Designing a minibinder against a Mu-like prophage FluMu N-terminal domain-containing protein

Target sequence: MSQIQIICSKPGIRRNGIENPASAIYPADRWTPEQLQAFKADPAFIVQEVGSGGVKLTGVDFDTAVAAEVQKQVEGITSALQTSFNAKVAEAATERVANLQADHDNALDALGKKLEAAEAEILILKAAPAPAPTTAPVSDASGTEPVAEPEKAKTAPKK

Starting binder sequence: SNHSILSKKLQRRLQEVMKIAMALYGSKEERRMIRRLRRRVRRRYGKKLFMLIDPENGIIIIIIVDKNGNAELFMVKRKNLRRVLRALEEMYQ

The site has two parts. A helical stretch of the target presents hydrophobic Leu57, Phe62, Val66 and Val70 among charged Asp63, Glu69 and Lys72. A region of strands and loops contributes target Gln5, Ile7, Ser9, Ser23, Ile46 and Gln48. The 93-residue binder meets the former mainly with its first helix and its strands, and the latter with its fourth strand and third helix.

All structures and binding effects described here are computed, not measured. Each trial is compared with the parent sequence, the best design up to that point. Swaps are always in the binder, and target residues are marked as such.

1. Q: Ile5, in the first strand, grazes target Asp63, while loop residue Tyr25 has no lasting target contact. What comes of swapping Ile5 to Arg and Tyr25 to Val? A: The variant is predicted to bind better and becomes the parent sequence. Arg5 only brushes target Phe62 and Asp63, and Val25 stays off the interface. Elsewhere, Ser7 gains a backbone hydrogen bond to target Asp63, and Leu24 meets target Ile77. A positive charge near the aspartate may help, but neither swap is tested alone.

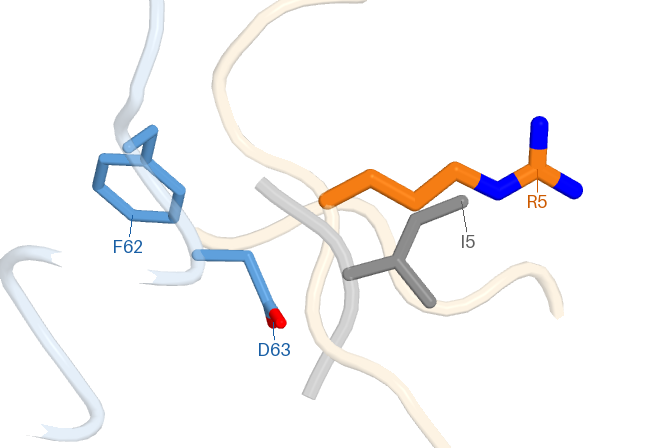
Ile5 to Arg beside target Phe62 and Asp63, with the old side chain gray, the new one orange and target residues blue. Only one of the repeated predictions is pictured each time, with dashes for its possible hydrogen bonds; the text goes by what most predictions agree on, which may be fewer bonds.

2. Q: Pro55 lies in a loop without steady target contact, and Phe74, in the fourth strand, rests on target Ile7, Ala22 and Ser23. How do Pro55 to Leu and Phe74 to His fare? A: Predicted affinity is far lower, so the parent sequence stays. No reliable bound arrangement emerges. Losing a hydrophobic ring, loosening the loop or both could be responsible.

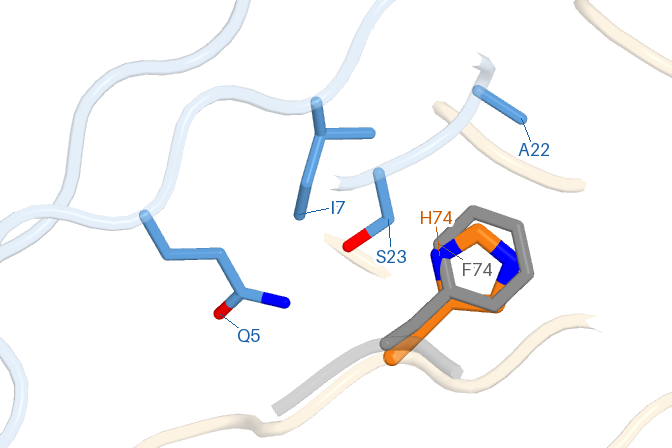
Phe74 to His, with target Gln5, Ile7, Ala22 and Ser23.

3. Q: Ser4, in the first strand, touches target Phe62, and Met91, in the third helix, lies against target Ser9, Pro11 and Ala22. What follows from Ser4 to Tyr and Met91 to Ile? A: The pair is superior by the score and is carried forward. Both positions keep their partners, although some packing elsewhere disappears, including Ile61 against target Glu69. The new side chains may fit the same surfaces more snugly, but the contacts do not settle the cause.

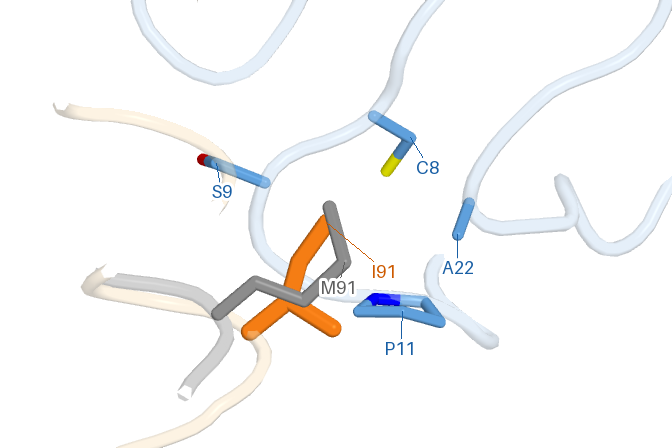
Met91 to Ile, with target Ser9, Pro11 and Ala22.

4. Q: Leu10, in the first helix, sits against target Asp63, Val66 and Ala67. What does Leu10 to Ile do? A: The design is predicted to bind more tightly, and Ile10 joins the parent sequence. It touches the same residues, while Asn2 gains a hydrogen bond to the backbone of target Ile25, Leu52 reaches target Glu69 and Ile61 reaches target Leu57. Isoleucine branches closer to the backbone, which may seat the helix better.

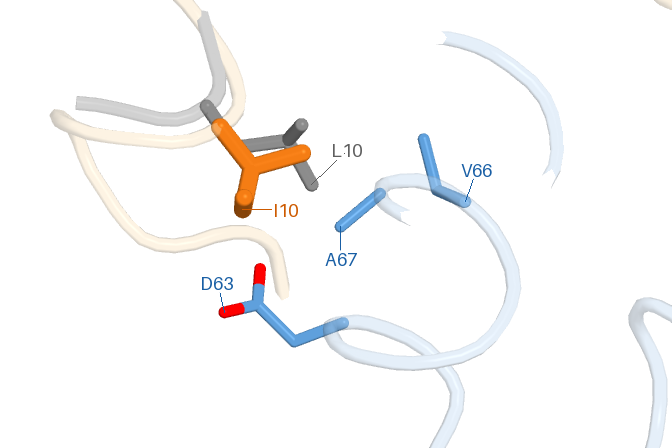
Leu10 to Ile, with target Asp63, Val66 and Ala67.

5. Q: Loop residue Ser7 hydrogen-bonds to target Asp63 through backbone and side chain, and Glu90, in the third helix, touches target Ser9. What happens with Ser7 to His and Glu90 to Gly? A: The variant is predicted to bind far worse and is set aside. Each new residue only skims its partner. Histidine may be too bulky for serine's bonding geometry, and glycine may destabilize the helix.

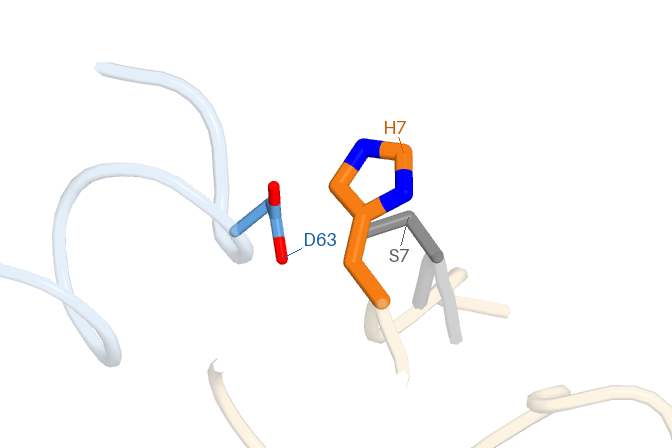
Ser7 to His, with target Asp63.

6. Q: Ser7 bonds to target Asp63, and Leu52, in the second strand, lies against target Glu69, Val70 and Gln73. How does the design respond to Ser7 to Arg and Leu52 to Phe? A: It is far inferior by the score, and neither swap is kept. The binder cannot be placed with confidence, so crowding by the larger side chains is only a guess.

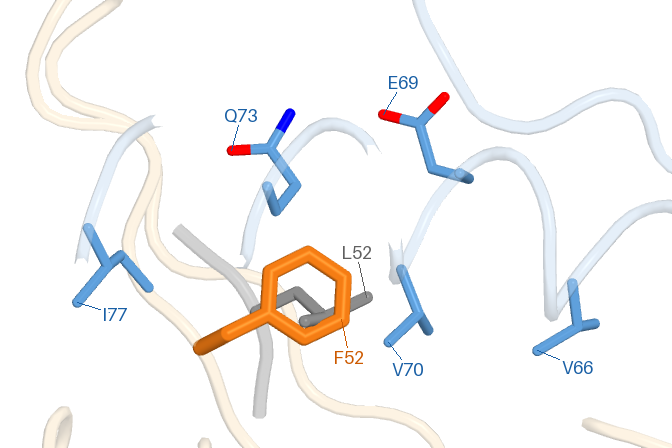
Leu52 to Phe, with target Glu69, Val70 and Gln73.

7. Q: Leu52 contacts target Glu69, Val70 and Gln73. What is the effect of Leu52 to Asn alone? A: Predicted affinity is much lower, so leucine stays. Asn52 makes no lasting contact, and Ser7 loses its bonds to target Asp63. Asparagine is similar in size but polar, which suggests that hydrophobic packing here also steadies other parts of the interface.

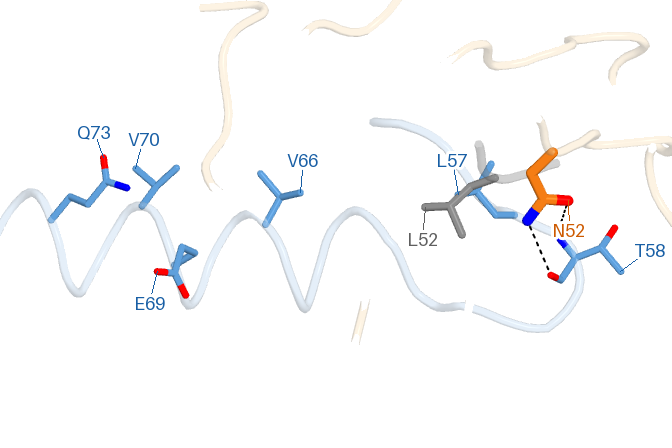
Leu52 to Asn, with target Val66, Glu69, Val70 and Gln73.

8. Q: Ala21, in the first helix, has no regular partner on the target. What does Ala21 to Gln bring? A: Predicted affinity is about the same, and the parent sequence stands. Gln21 hydrogen-bonds to target Gln73 and Met75 gains packing, while Arg13 leaves target Val70. The new bond may do little more than replace bonds to water.

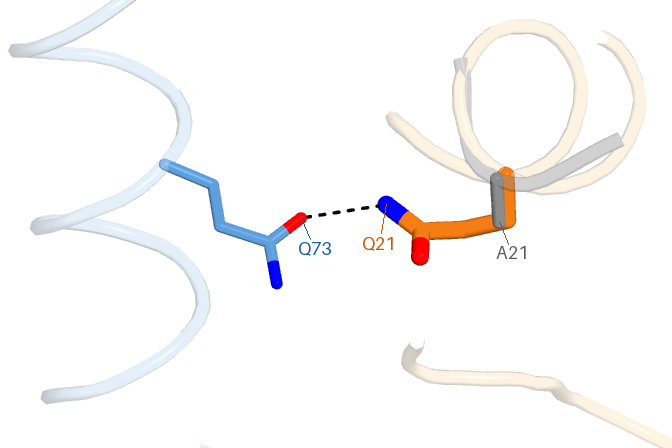
Ala21 to Gln, with target Gln73.

9. Q: Leu6, in the first strand, rests on target Phe62 and Val66. Asp54, in the second, touches target Val55 near the like charge of target Glu69. What about Leu6 to Ile with Asp54 to Phe? A: The pair is predicted to bind more weakly and is dropped. Phe54 lies against target Val55 and Glu69, but Ile6 loses target Val66 and Leu52 loses target Glu69. Lost packing may outweigh any relief of charge repulsion.

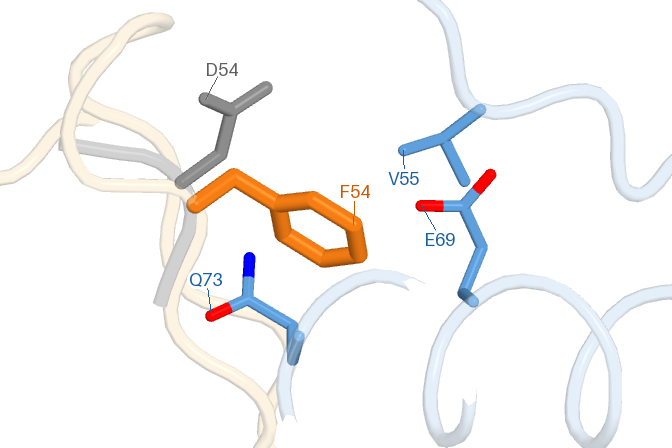
Asp54 to Phe, with target Val55, Glu69 and Gln73.

10. Q: Ile20, in the first helix, touches target Ile77, and Phe74 covers target Ile7, Ala22 and Ser23. Where do Ile20 to Leu and Phe74 to His lead? A: The result is inferior by the score and is not kept. Leu20 retains its partner, while His74 hydrogen-bonds to target Ser23 but gives up target Ile7 and Ala22. Both trials containing His74 fit a preference for a hydrophobic ring, though neither isolates it.

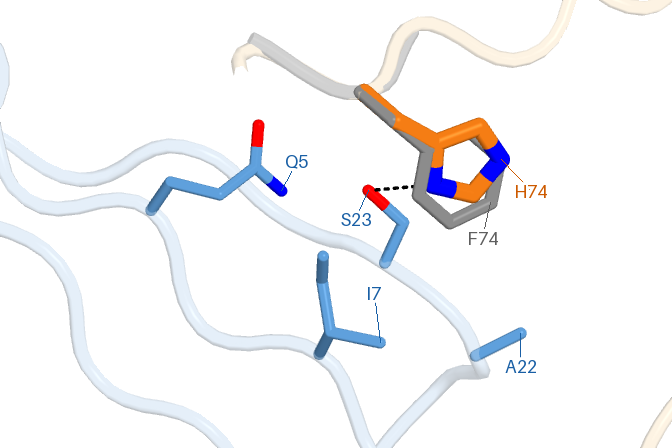
Phe74 to His, with target Ile7, Ala22 and Ser23.

11. Q: Leu6 contacts target Phe62 and Val66, and Leu14, in the first helix, contacts target Val66 and Val70. How do Leu6 to Phe and Leu14 to Phe turn out? A: The variant is predicted to bind far more weakly, so both leucines remain. Neither ring finds steady contact, Ser7 loses its bonds to target Asp63, and Ile10 leaves target Val66. The added bulk probably displaces the target helix.

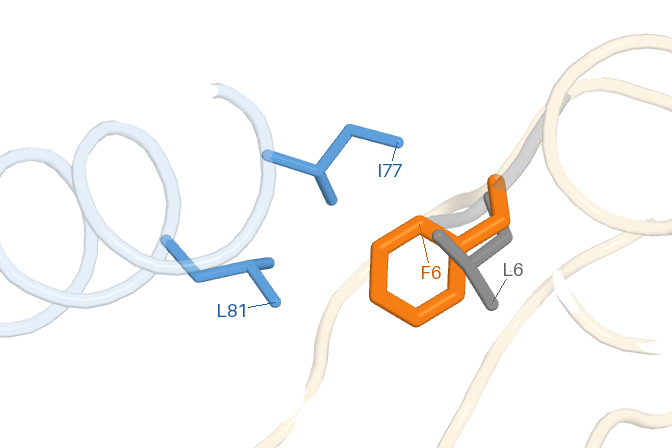
Leu6 to Phe, with the old binder laid onto the new pose and target Ile77 and Leu81 drawn.

12. Q: Asn80, in the third helix, touches and hydrogen-bonds to target Gln48. What does Asn80 to Asp change? A: The design is roughly level by the score, and the parent sequence is retained. Asp80 still bonds to target Gln48, although Met75 loses its backbone bond to that residue. Either side chain can accept a hydrogen bond, which may explain the tolerance.

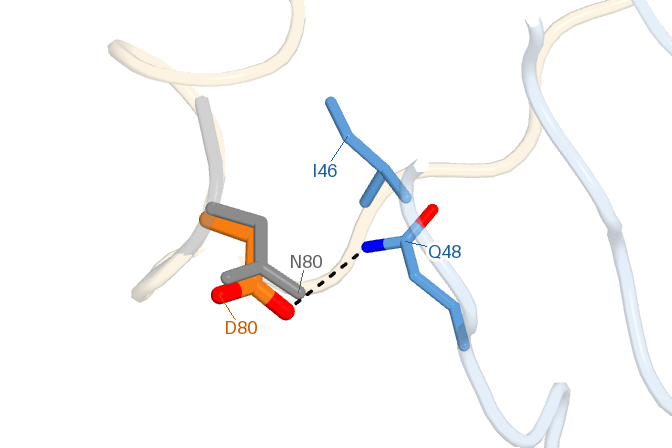
Asn80 to Asp, with target Ile46 and Gln48.

13. Q: Leu6 sits on target Phe62 and Val66, which Ile63, in the third strand, lightly brushes. What results from Leu6 to Phe and Ile63 to Ala? A: Predicted affinity is far lower, and both swaps are discarded. Phe6 keeps only target Val66, Ala63 has no stable contact, and Ser7 loses its bonds to target Asp63. New packing elsewhere, such as Ile20 against target Leu81, suggests a shifted and less favorable fit.

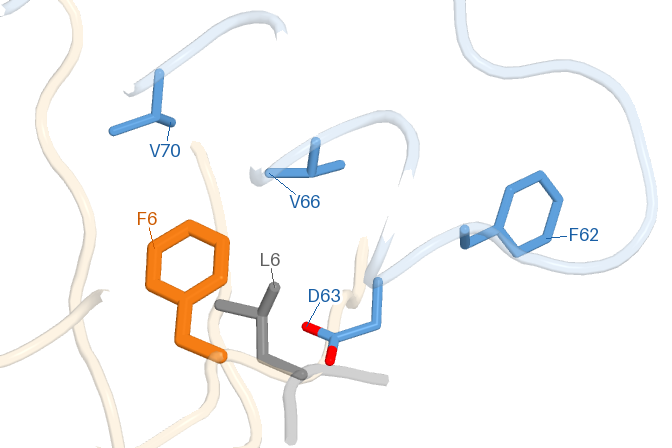
Leu6 to Phe, with target Phe62, Asp63, Val66 and Val70.

14. Q: Loop residue Asn57 grazes target Gly53 and Gly54. Met75, in the fourth strand, touches target Ile25 and makes backbone hydrogen bonds to target Gln5 and Gln48. How do Asn57 to Glu and Met75 to Ile perform? A: Predicted affinity is higher, and both enter the parent sequence. Glu57 settles against target Gly53, while Ile75 keeps the backbone bonds and nestles against target Val50, Gly54 and Leu57. Asp54 also gains a salt bridge to target Lys72. Packing and charge pairing may both contribute, and the credit cannot be divided between the swaps.

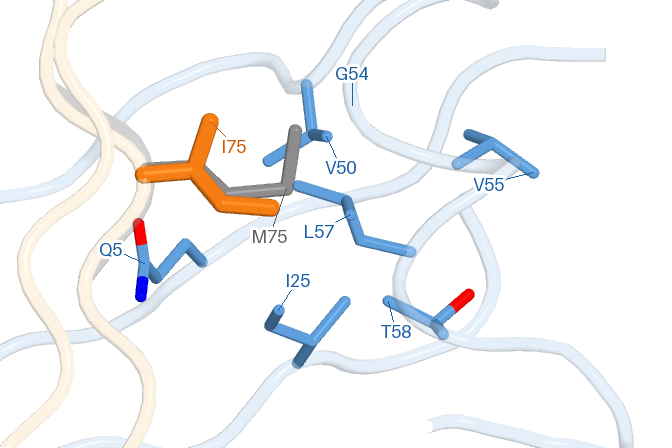
Met75 to Ile, with target Gln5, Ile25, Val50, Gly54 and Leu57.

15. Q: Asn80 hydrogen-bonds to target Gln48, and Glu90 bonds to target Ser9 and touches target Lys10. What follows Asn80 to Tyr and Glu90 to Asn? A: Predicted binding is essentially unchanged, so the parent sequence stays. Tyr80 leans on target Gln48 without the bond, and Asn90 only skims target Ser9. These side-chain hydrogen bonds appear dispensable, unless the swaps offset each other.

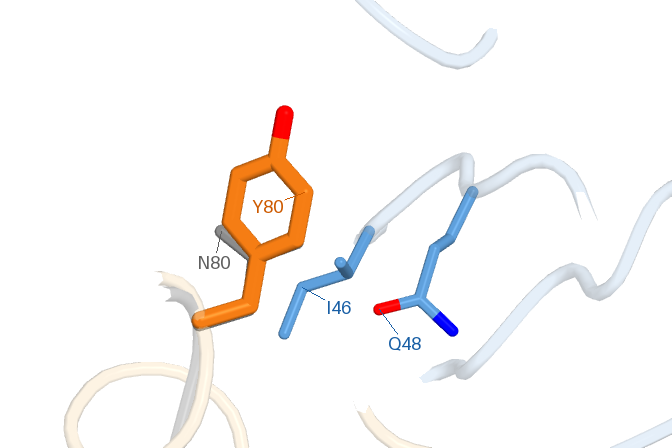
Asn80 to Tyr, with target Ile46 and Gln48.

16. Q: Loop residue Glu56 forms a salt bridge with target Lys72, and Ala87, in the third helix, touches target Ser9. What do Glu56 to Arg and Ala87 to Asn do? A: The variant is predicted to bind worse and is left behind. Asn87 adds contact with target Ile46, but Arg56 has no steady partner, and nearby Asp54 and Glu57 lose packing. Reversing the charge beside the lysine is a plausible cause, though it is not tested alone.

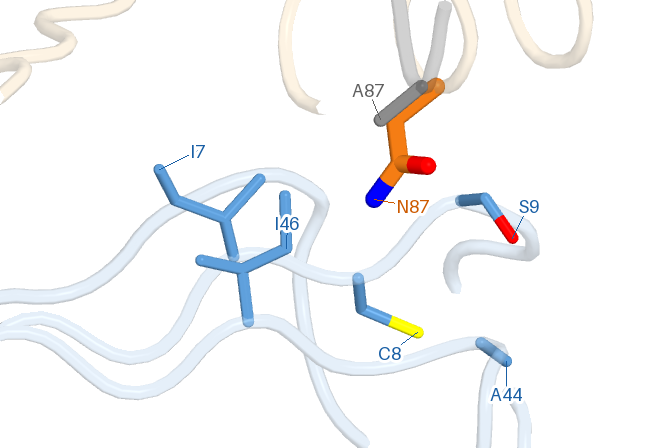
Ala87 to Asn, with target Ile7, Ser9 and Ile46.

17. Q: Ile53, in the second strand, makes a backbone hydrogen bond to target Gln73. Leu73, in the fourth, bonds likewise to target Gln5 and Ser23 and touches target Phe62. What comes of Ile53 to Leu and Leu73 to Ala? A: By the score the pair is far inferior, and it is not adopted. Both positions keep those contacts, so these do not explain the drop. Elsewhere, the salt bridge from Glu56 to target Lys72 is among the losses. Alanine might leave a cavity, or Leu53 might alter the binder's own packing.

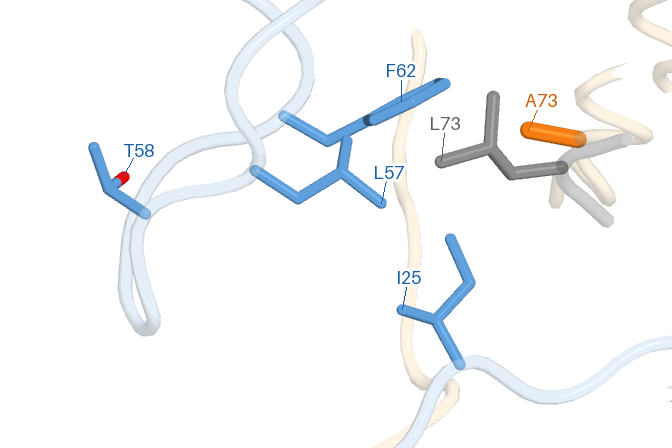
Leu73 to Ala, with target Ile25, Leu57, Thr58 and Phe62.

18. Q: Ile10 lies against target Asp63, Val66 and Ala67. What does Ile10 to Leu do in the present parent sequence? A: The design is predicted to bind much more weakly, so isoleucine stays. Leu10 keeps only target Ala67, Val17 leaves target Val70, and Glu56 loses its salt bridge. Together with trial 4, this suggests that side-chain shape here sets how the binder sits along the target helix.

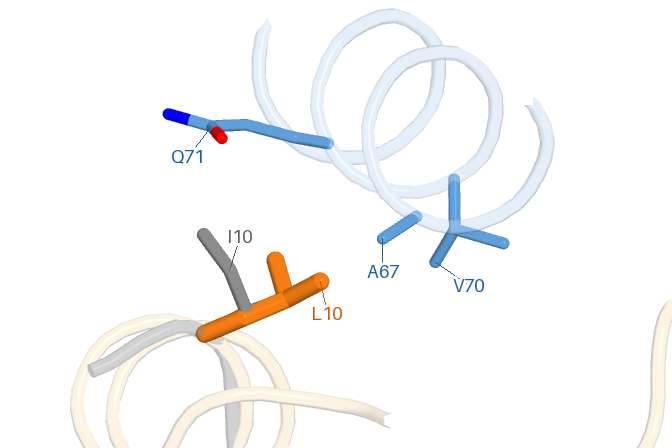
Ile10 to Leu, with the old binder laid onto the new pose and target Ala67, Val70 and Gln71 drawn.

The best design overall comes from trial 14 and is predicted to bind far better than the start. It carries Ser4 to Tyr, Ile5 to Arg, Leu10 to Ile, Tyr25 to Val, Asn57 to Glu, Met75 to Ile and Met91 to Ile.

Final binder sequence: SNHYRLSKKIQRRLQEVMKIAMALVGSKEERRMIRRLRRRVRRRYGKKLFMLIDPEEGIIIIIIVDKNGNAELFIVKRKNLRRVLRALEEIYQ

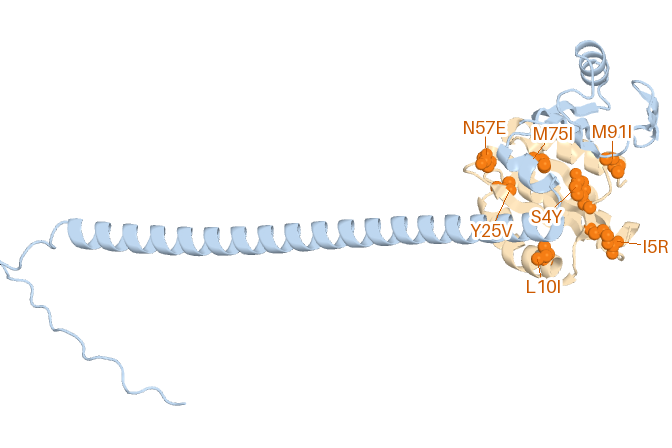
The final complex, with the target pale blue, the binder pale orange and side chains that differ from the start as orange spheres.

Along the target helix from Phe62 to Val70, the predictions favor closely fitting aliphatic side chains on the binder. Single swaps support Ile10 and Leu52, while paired swaps point less firmly to Leu6, Leu14 and Leu73. Around this patch, they favor a small hydrogen-bonding Ser7 facing target Asp63, and acidic Asp54 and Glu56 facing target Lys72.

Toward the target's strands and loops, the favored design combines backbone hydrogen bonds from its fourth strand with hydrophobic Phe74, Ile75 and Ile91. Binder positions 21, 80 and 90 appear more tolerant. The predictions argue against leucine at 10 and polar asparagine at 52. With the caution that paired swaps require, they also disfavor aromatic bulk at 6, 14 or 52, large residues at 7, positive charge at 56, alanine at 73 and histidine at 74.